# A helical minibinder at the cysteine site of Prp

A cysteine at the start of a helix marked the site, with acidic residues on one side and a stretch of small and hydrophobic side chains on the other. It belonged to the ribosomal processing cysteine protease Prp from Coprococcus catus, the target of a 71-residue minibinder. All structures and binding outcomes described here were computed, and none came from an experiment.

Target sequence: MISVTVYKDKNNHYTGFRCDGHAEYAEPGEDIVCSAVSVLTLNTCNAIEALTEDAFSVGADQETGLVDFDFDDVPGHDAALLIDALVIGMQSLAEQYSEFIHFEIEEV

Starting binder: SEKEERRYLLYQVALDNFERRATGPGVDEAFQLLRSFIESQAPLFEGQEDKFEEIISRLENIRDDVLRRSQ

The predicted pose of the binder on its target:
Amino acid sequence: MISVTVYKDKNNHYTGFRCDGHAEYAEPGEDIVCSAVSVLTLNTCNAIEALTEDAFSVGADQETGLVDFDFDDVPGHDAALLIDALVIGMQSLAEQYSEFIHFEIEEV
Amino acid sequence: SEKEERRYLLYQVALDNFERRATGPGVDEAFQLLRSFIESQAPLFEGQEDKFEEIISRLENIRDDVLRRSQ
Repeated sequence: MISVTVYKDKNNHYTGFRCDGHAEYAEPGEDIVCSAVSVLTLNTCNAIEALTEDAFSVGADQETGLVDFDFDDVPGHDAALLIDALVIGMQSLAEQYSEFIHFEIEEV
Repeated sequence: SEKEERRYLLYQVALDNFERRATGPGVDEAFQLLRSFIESQAPLFEGQEDKFEEIISRLENIRDDVLRRSQ
């Protein structure tokens, strides 16, 4: 099961997102879904870096497959719009592949 | 640079996640999706071409190992 969580604060501003891809066993069909999640994740990080001035950090753990993205401060309009795009893509994948992806938005 | 190290780590984690989930006969579709995207990102690795080639080679090796095991 791939778990994707997008975080918002109490003022409805995005603060970051997390992809947790830890799995003990490969399941048939999970690999194409994992590749799609990776493409969305990598593209979003690359786009925020290339198209915005917003500072962020990324924690990543090769052993667990965790990716943890955090804005340093409240994101501006363009960075927030890029996260909106990520949410749309992840919701679509999770709806289509519900046995492989769990997606949620969580208040922090 | 810190940005280059961050990018390299992100791509290696994506490969780790692919490796954990890659299975037999279906692996070519998952591989082609991830490879096509990563190849399109070659300009981000300007000045780090060795790292980029390492990522591509590793991805190819994962696909090949999975196919070999499934035969």

The binder's first helix ran from target Glu49, across the strand residues Val58 and Ala60, to that cysteine, Cys34. A loop then turned beside target Asp31, and the second helix returned along the target helix bearing Ser35, Val39 and Asn46. Each design was compared with the parent sequence, meaning the best one up to that point. Substitutions always refer to the binder.

## The first helix, the loop and the scaffold

The first design was p.Val13Thr + p.Gly26Ser. Val13 had rested against target Ala60, Gln62 and Gly65, while Gly26, in the loop, only grazed target Asp31. This variant was predicted to be a much stronger binder, and it became the parent sequence. Thr13 lay against target Ala60 and Val67, and binder Leu9 lost touch with target Gln62. Ser26 hydrogen-bonded to target Asp31 and the Gly29 backbone, and leaned on Ile32. A small hydroxyl anchoring the loop is an attractive explanation, though the two substitutions arrived together and neither can take sole credit.

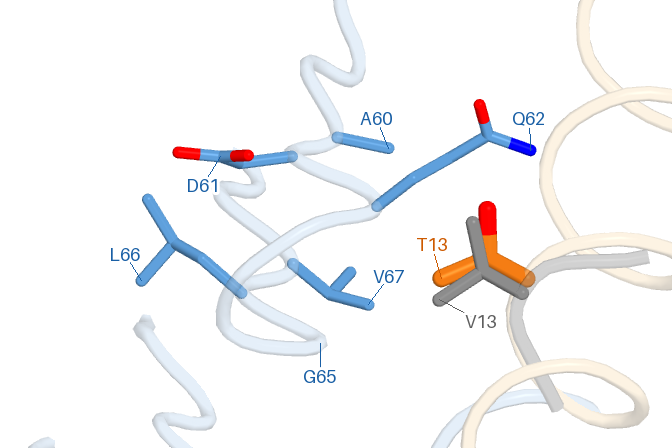
The p.Val13Thr site near target Ala60, Gln62, Gly65 and Val67, with the old side chain in gray, the new one in orange and target residues in blue. Each close-up shows one of several predicted models, with close polar atoms joined by dashes; the text counts only contacts that most of the models share.

Next came p.Phe52Tyr, in the third helix, where the phenylalanine had no lasting contact with the target. The computed outlook for binding was positive, and the substitution was carried forward. Tyr52 made no lasting contact either, and binder Gln41 lost its hydrogen bond to target Asn46. The contacts do not explain the gain, which may have arisen within the binder's own fold.

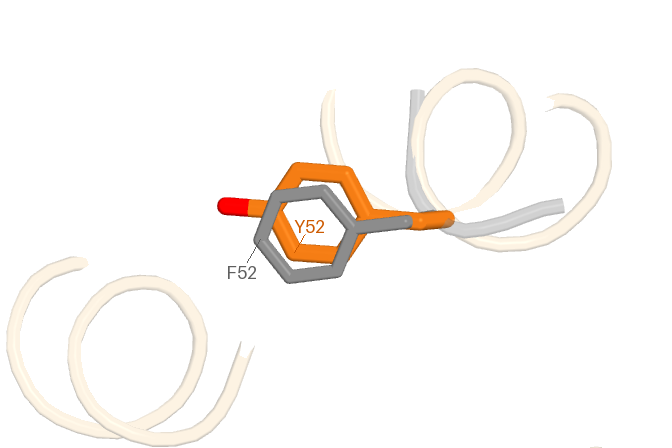
The p.Phe52Tyr site, with no target residue near enough to be drawn.

## Around target Asp31 and Ile32

The substitution p.Ala30Val enlarged a second-helix residue that had nestled against target Asp31 and Ile32 and hydrogen-bonded through its backbone to Ser35. Its predicted effect on binding was strongly unfavorable. Val30 still touched target Asp31 and Ile32, but the backbone bond was gone. Binder Ser26, Glu29 and Leu33 also lost contacts, while Thr23 and Leu34 gained some. The branched side chain probably held the helix away from a surface that alanine could approach closely.

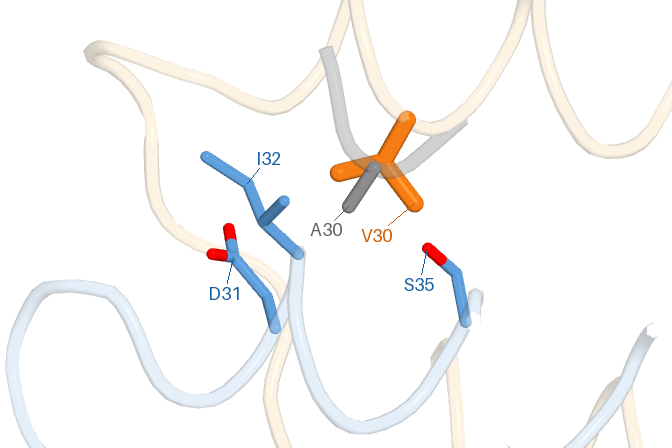
The p.Ala30Val site with target Asp31, Ile32 and Ser35.

In p.Arg21Val + p.Ser26Tyr, two polar residues were replaced. Arg21 had formed a salt bridge with target Glu30, bonded to the Gly21 backbone and lain against Asp31 and Cys34; Ser26 had bonded to target Gly29 and Asp31. The calculations indicated that the pair heavily disfavored complex formation. Val21 touched target Ala26, Glu30, Asp31 and Cys34, and Tyr26 lay on Pro28, Gly29 and Ile32, but the polar bonds at both positions had disappeared. Added nonpolar contact apparently did not compensate, although this design could not apportion the damage.

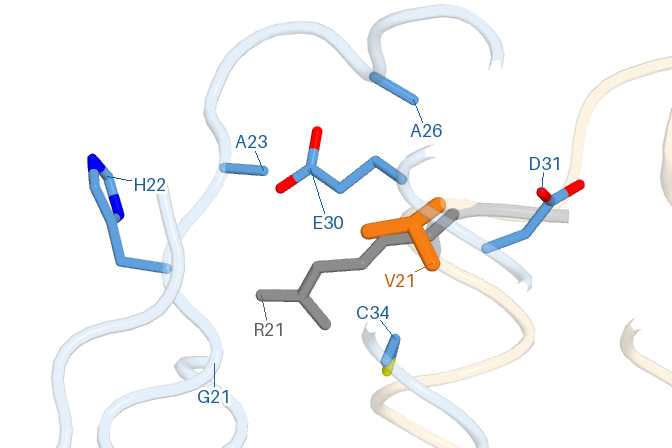
The p.Arg21Val site with target Gly21, Ala26, Glu30, Asp31 and Cys34.

The single substitution p.Ser26Val addressed the loop serine alone, with its bonds to target Gly29 and Asp31 and its contact with Ile32. As I read the prediction, this was a large loss for binding. Val26 merely brushed target Asp31, and a hydrogen bond gained between binder Asp16 and target Gln62 did not rescue it. Valine has no hydroxyl to offer a carboxylate, and its branching may also have crowded the turn.

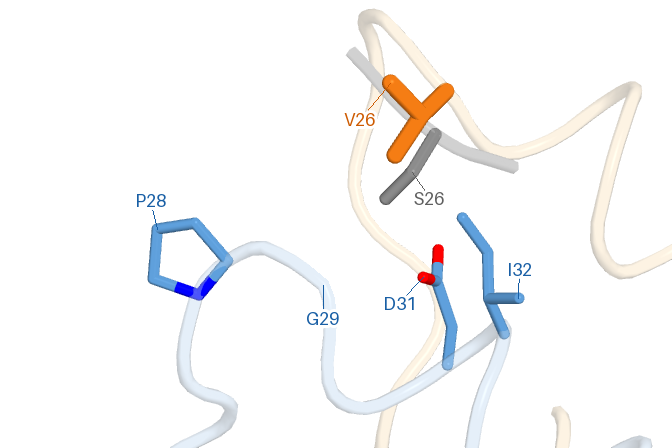
The p.Ser26Val site with target Pro28, Gly29, Asp31 and Ile32.

## Toward target Gln62, Asn46 and Glu49

The design p.Asp16Ser + p.Gln32Glu changed an aspartate that lay against target Gln62 and a glutamine with no persistent target contact. It was modelled as about as effective a binder as the parent sequence, which was retained. Ser16 kept the contact with target Gln62 and added a hydrogen bond to its backbone, while Glu32 stayed out of the interface. An extra bond at an exposed edge may be worth little, since water can satisfy the same groups.

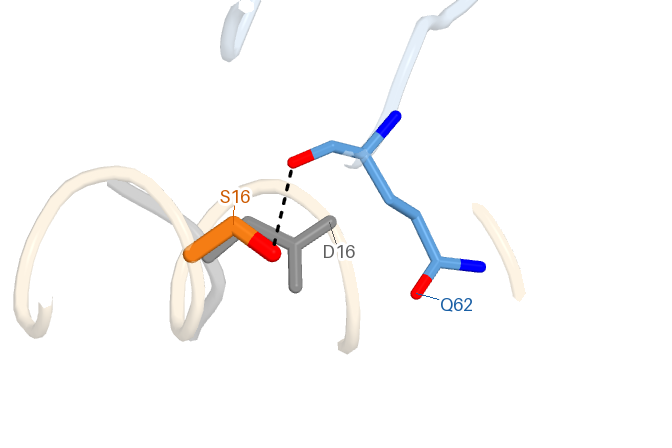
The p.Asp16Ser site beside target Gln62.

With p.Gln41His, the change fell on a second-helix residue that by now only skimmed target Asn46. The predicted outlook was neutral, and the parent sequence stood. His41 made an equally faint contact with target Asn43, suggesting that neither side chain bore much load.

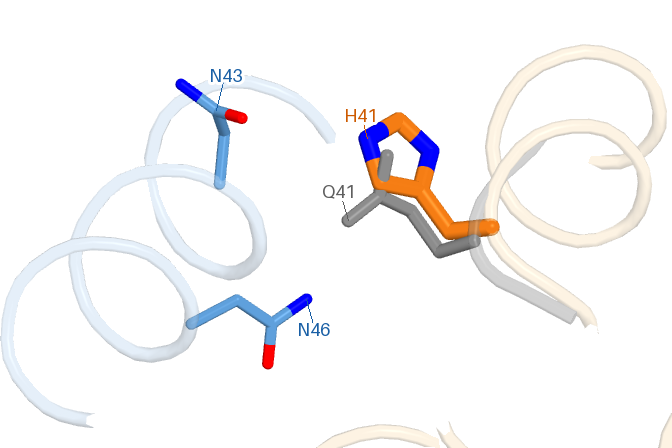
The p.Gln41His site with target Asn43 and Asn46.

The pair p.Arg6Met + p.Leu44His altered both helices at this end of the site. Arg6 had made a salt bridge with target Glu49, bonded to the Phe56 backbone and lain across Phe56 and Val58; Leu44 had rested on target Asn46. The computed effect on binding was unfavorable. Met6 preserved the nonpolar contacts and His44 still met target Asn46, while binder Asp16 and Gln41 gained hydrogen bonds. Methionine can imitate arginine's aliphatic stem but not its charged tip, so the missing polar bonds were the likelier cause, though His44 may have contributed.

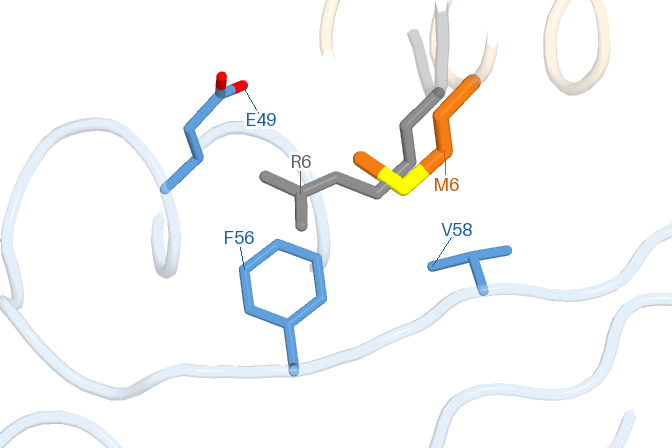
The p.Arg6Met site with target Glu49, Phe56 and Val58.

## The loop and its flanking helices

The substitution p.Ser26Ile returned to the serine that bonded to target Gly29 and Asp31. According to the calculations, it strongly disfavored complex formation. Ile26 made only glancing contact with target Gly29, Asp31 and Ile32, and binder Glu29 came away from target Ile32. Tyrosine, valine and isoleucine had all now forfeited the serine's bonds, consistent with a position suited to a short polar side chain.

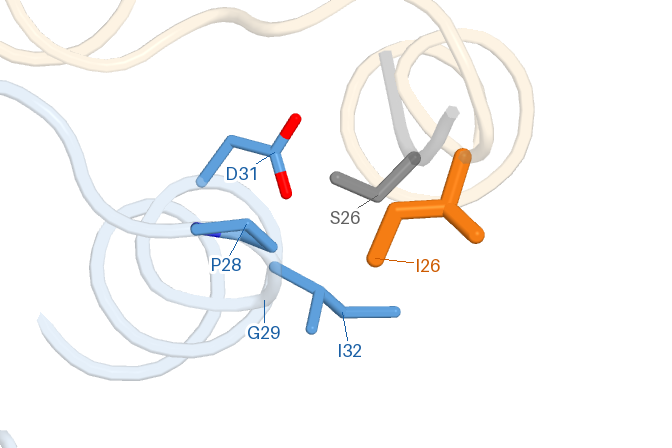
The p.Ser26Ile site with target Pro28, Gly29, Asp31 and Ile32.

In p.Thr23Val + p.Ala30Phe, the original threonine had touched target Ala26 and bonded through its backbone to Asp31, and the alanine had fitted against target Asp31, Ile32 and Ser35. I took the computed result as a severe loss for binding. The binder could not be placed reliably, so no new contacts could be assigned. Given the valine result at position 30, crowding by the phenyl ring seemed plausible, but Val23 could not be cleared.

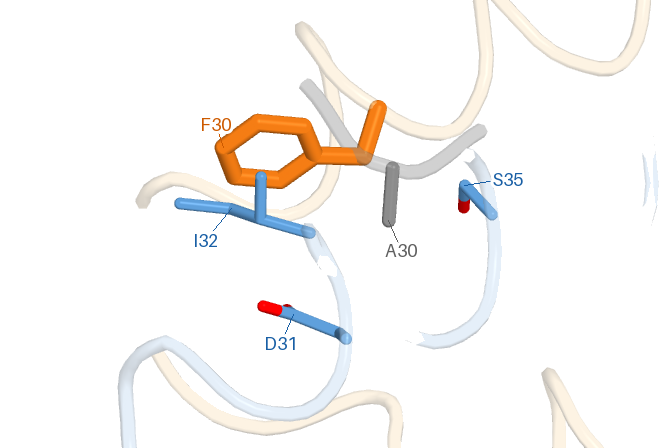
The p.Ala30Phe site with target Asp31, Ile32 and Ser35.

## The hydrophobic contacts

The design p.Leu10Glu + p.Leu33Val replaced a leucine in each contacting helix. Leu10 had sat on target Cys45 and Val58, and Leu33 on target Ser35 and Ala36. The variant was expected to be a far weaker binder. Neither new residue held a consistent contact with the target. Burying a carboxylate on a nonpolar patch is costly, which made Glu10 the natural suspect, but the shorter Val33 may also have failed to reach its partners.

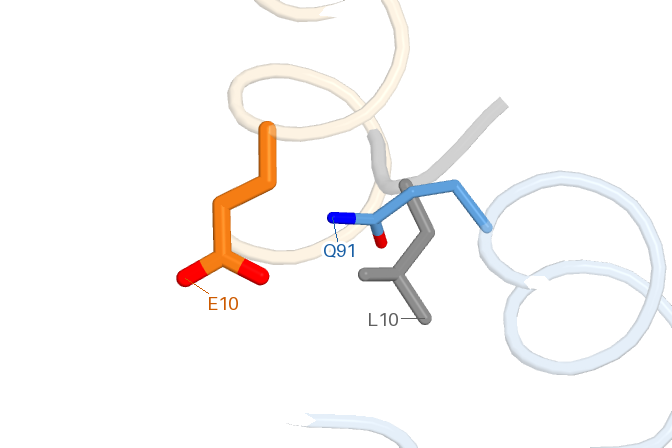
The p.Leu10Glu site with target Gln91, shown with the old binder superimposed on the new pose.

## Beside target Cys34 and along the strand

The combination p.Arg21Asn + p.Ala30Gly shortened the arginine that engaged target Gly21, Glu30, Asp31 and Cys34, and removed the methyl group that met target Asp31 and Ile32. The modelled outlook was strongly negative. Asn21 touched only target Cys34. Gly30 kept the backbone bond to target Ser35 but lost the packing. Glycine also tends to destabilize helices, so position 30 may have been too small this time, although Asn21 confounded that reading.

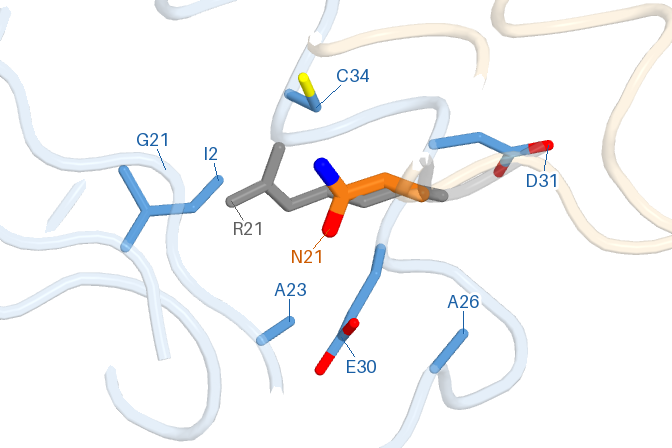
The p.Arg21Asn site with target Gly21, Glu30, Asp31 and Cys34.

The same asparagine appeared in p.Arg21Asn + p.Thr23Leu, now paired with a change to the threonine that met target Ala26 and Asp31. The predicted effect was unfavorable, though less severe. Asn21 bonded to the target Gly21 backbone and touched Asp31 and Cys34, without reaching Glu30. Leu23 kept the backbone bond to target Asp31 and spread over Ala26, Glu27 and Pro28, while binder Ser26 lost its bond to target Gly29. The wider contact brought no net benefit, perhaps because it shifted the loop.

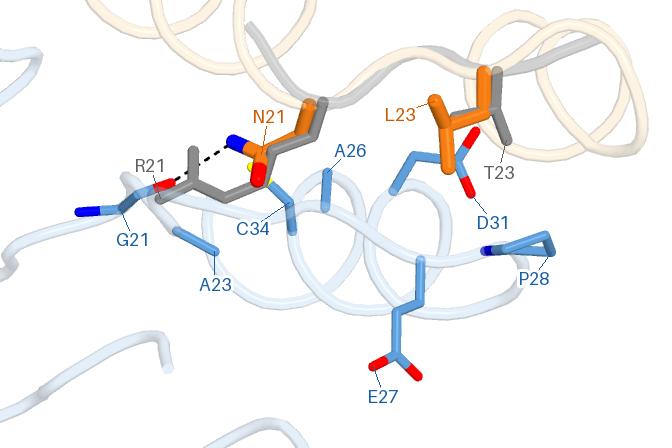
The p.Arg21Asn + p.Thr23Leu sites with target Gly21, Ala26, Glu27, Pro28, Asp31 and Cys34.

The design p.Arg6Thr + p.Leu34Ile replaced the arginine spanning target Glu49, Phe56 and Val58, along with a leucine that lightly touched target Ser35, Ser38, Val39 and Leu42. The calculations indicated that it disfavored complex formation. Thr6 reached only target Val58, Ile34 remained marginal, and binder Asp16 gained a bond to target Gln62. Both designs lacking Arg6 had lost its polar bonds and fared worse, which implicated the arginine without isolating it.

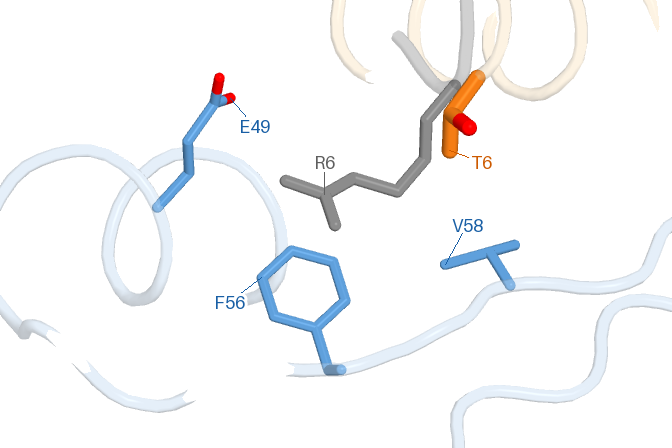
The p.Arg6Thr site with target Glu49, Phe56 and Val58.

On its own, p.Arg21Thr removed the arginine that paired with target Glu30 and bonded to the Gly21 backbone. To my eye, the prediction made it a non-event for binding, and the parent sequence stayed. Thr21 still lay against target Glu30, Asp31 and Cys34, but both polar interactions were gone, as was the bond from binder Ser26 to target Gly29. These bonds therefore looked dispensable. The earlier losses with Val21 and Asn21 may have owed much to the accompanying substitutions.

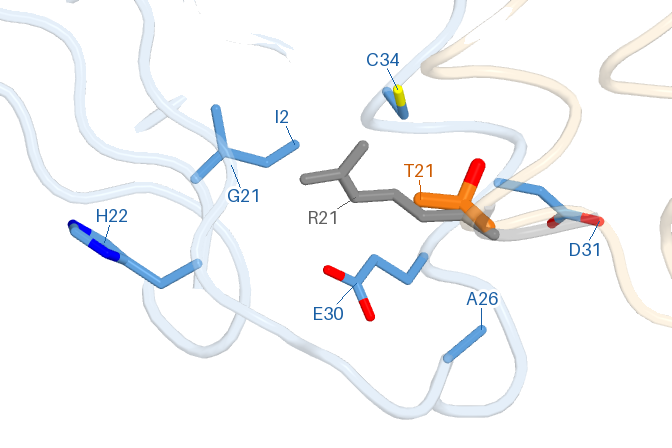
The p.Arg21Thr site with target Gly21, Glu30, Asp31 and Cys34.

## Against target Ser35

The substitution p.Leu33Ile rearranged the side chain that rested on target Ser35 and Ala36. The variant was predicted to be a stronger binder and became the parent sequence. Ile33 retained only the contact with target Ser35. A subtly better fit is possible, but the contacts alone do not account for the improvement.

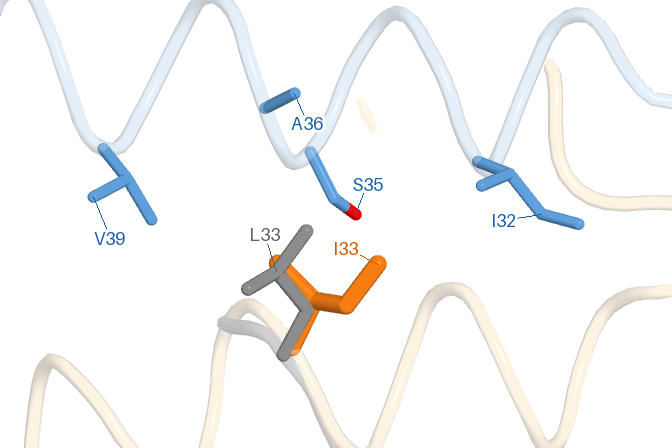
The p.Leu33Ile site with target Ile32, Ser35, Ala36 and Val39.

## What the target wanted

That last design was the best overall, carrying p.Val13Thr + p.Gly26Ser + p.Leu33Ile + p.Phe52Tyr. It was predicted to bind far better than the starting sequence, with a confidently modelled interface.

Final binder: SEKEERRYLLYQTALDNFERRATGPSVDEAFQILRSFIESQAPLFEGQEDKYEEIISRLENIRDDVLRRSQ

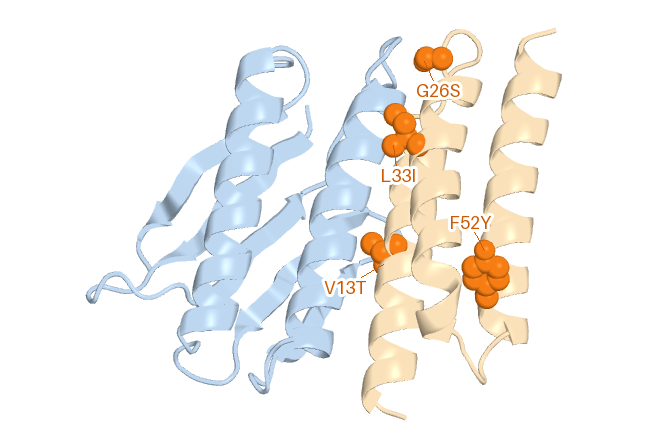
The final complex, with the target in pale blue, the binder in pale orange and the side chains that differ from the start as orange spheres.

The predictions favored a close fit around target Asp31 and Ile32, with serine at binder position 26 bonding to the aspartate and alanine at 30 letting the backbone reach target Ser35. They favored isoleucine over leucine at 33, and tyrosine at 52, away from the interface. With less certainty, since these changed only in pairs, they favored arginine at 6 for target Glu49, leucine at 10 for target Cys45 and Val58, and threonine at 13 and 23. Binder Arg7, Tyr11, Asn17, Arg20 and Phe37 also held the modelled interface but were never varied.

Positions 16, 21, 32 and 41 appeared to allow some freedom. The changes to avoid, on these predictions, were larger hydrophobic side chains at 26 or 30, and probably glycine at 30, a charge at 10 or the loss of Arg6.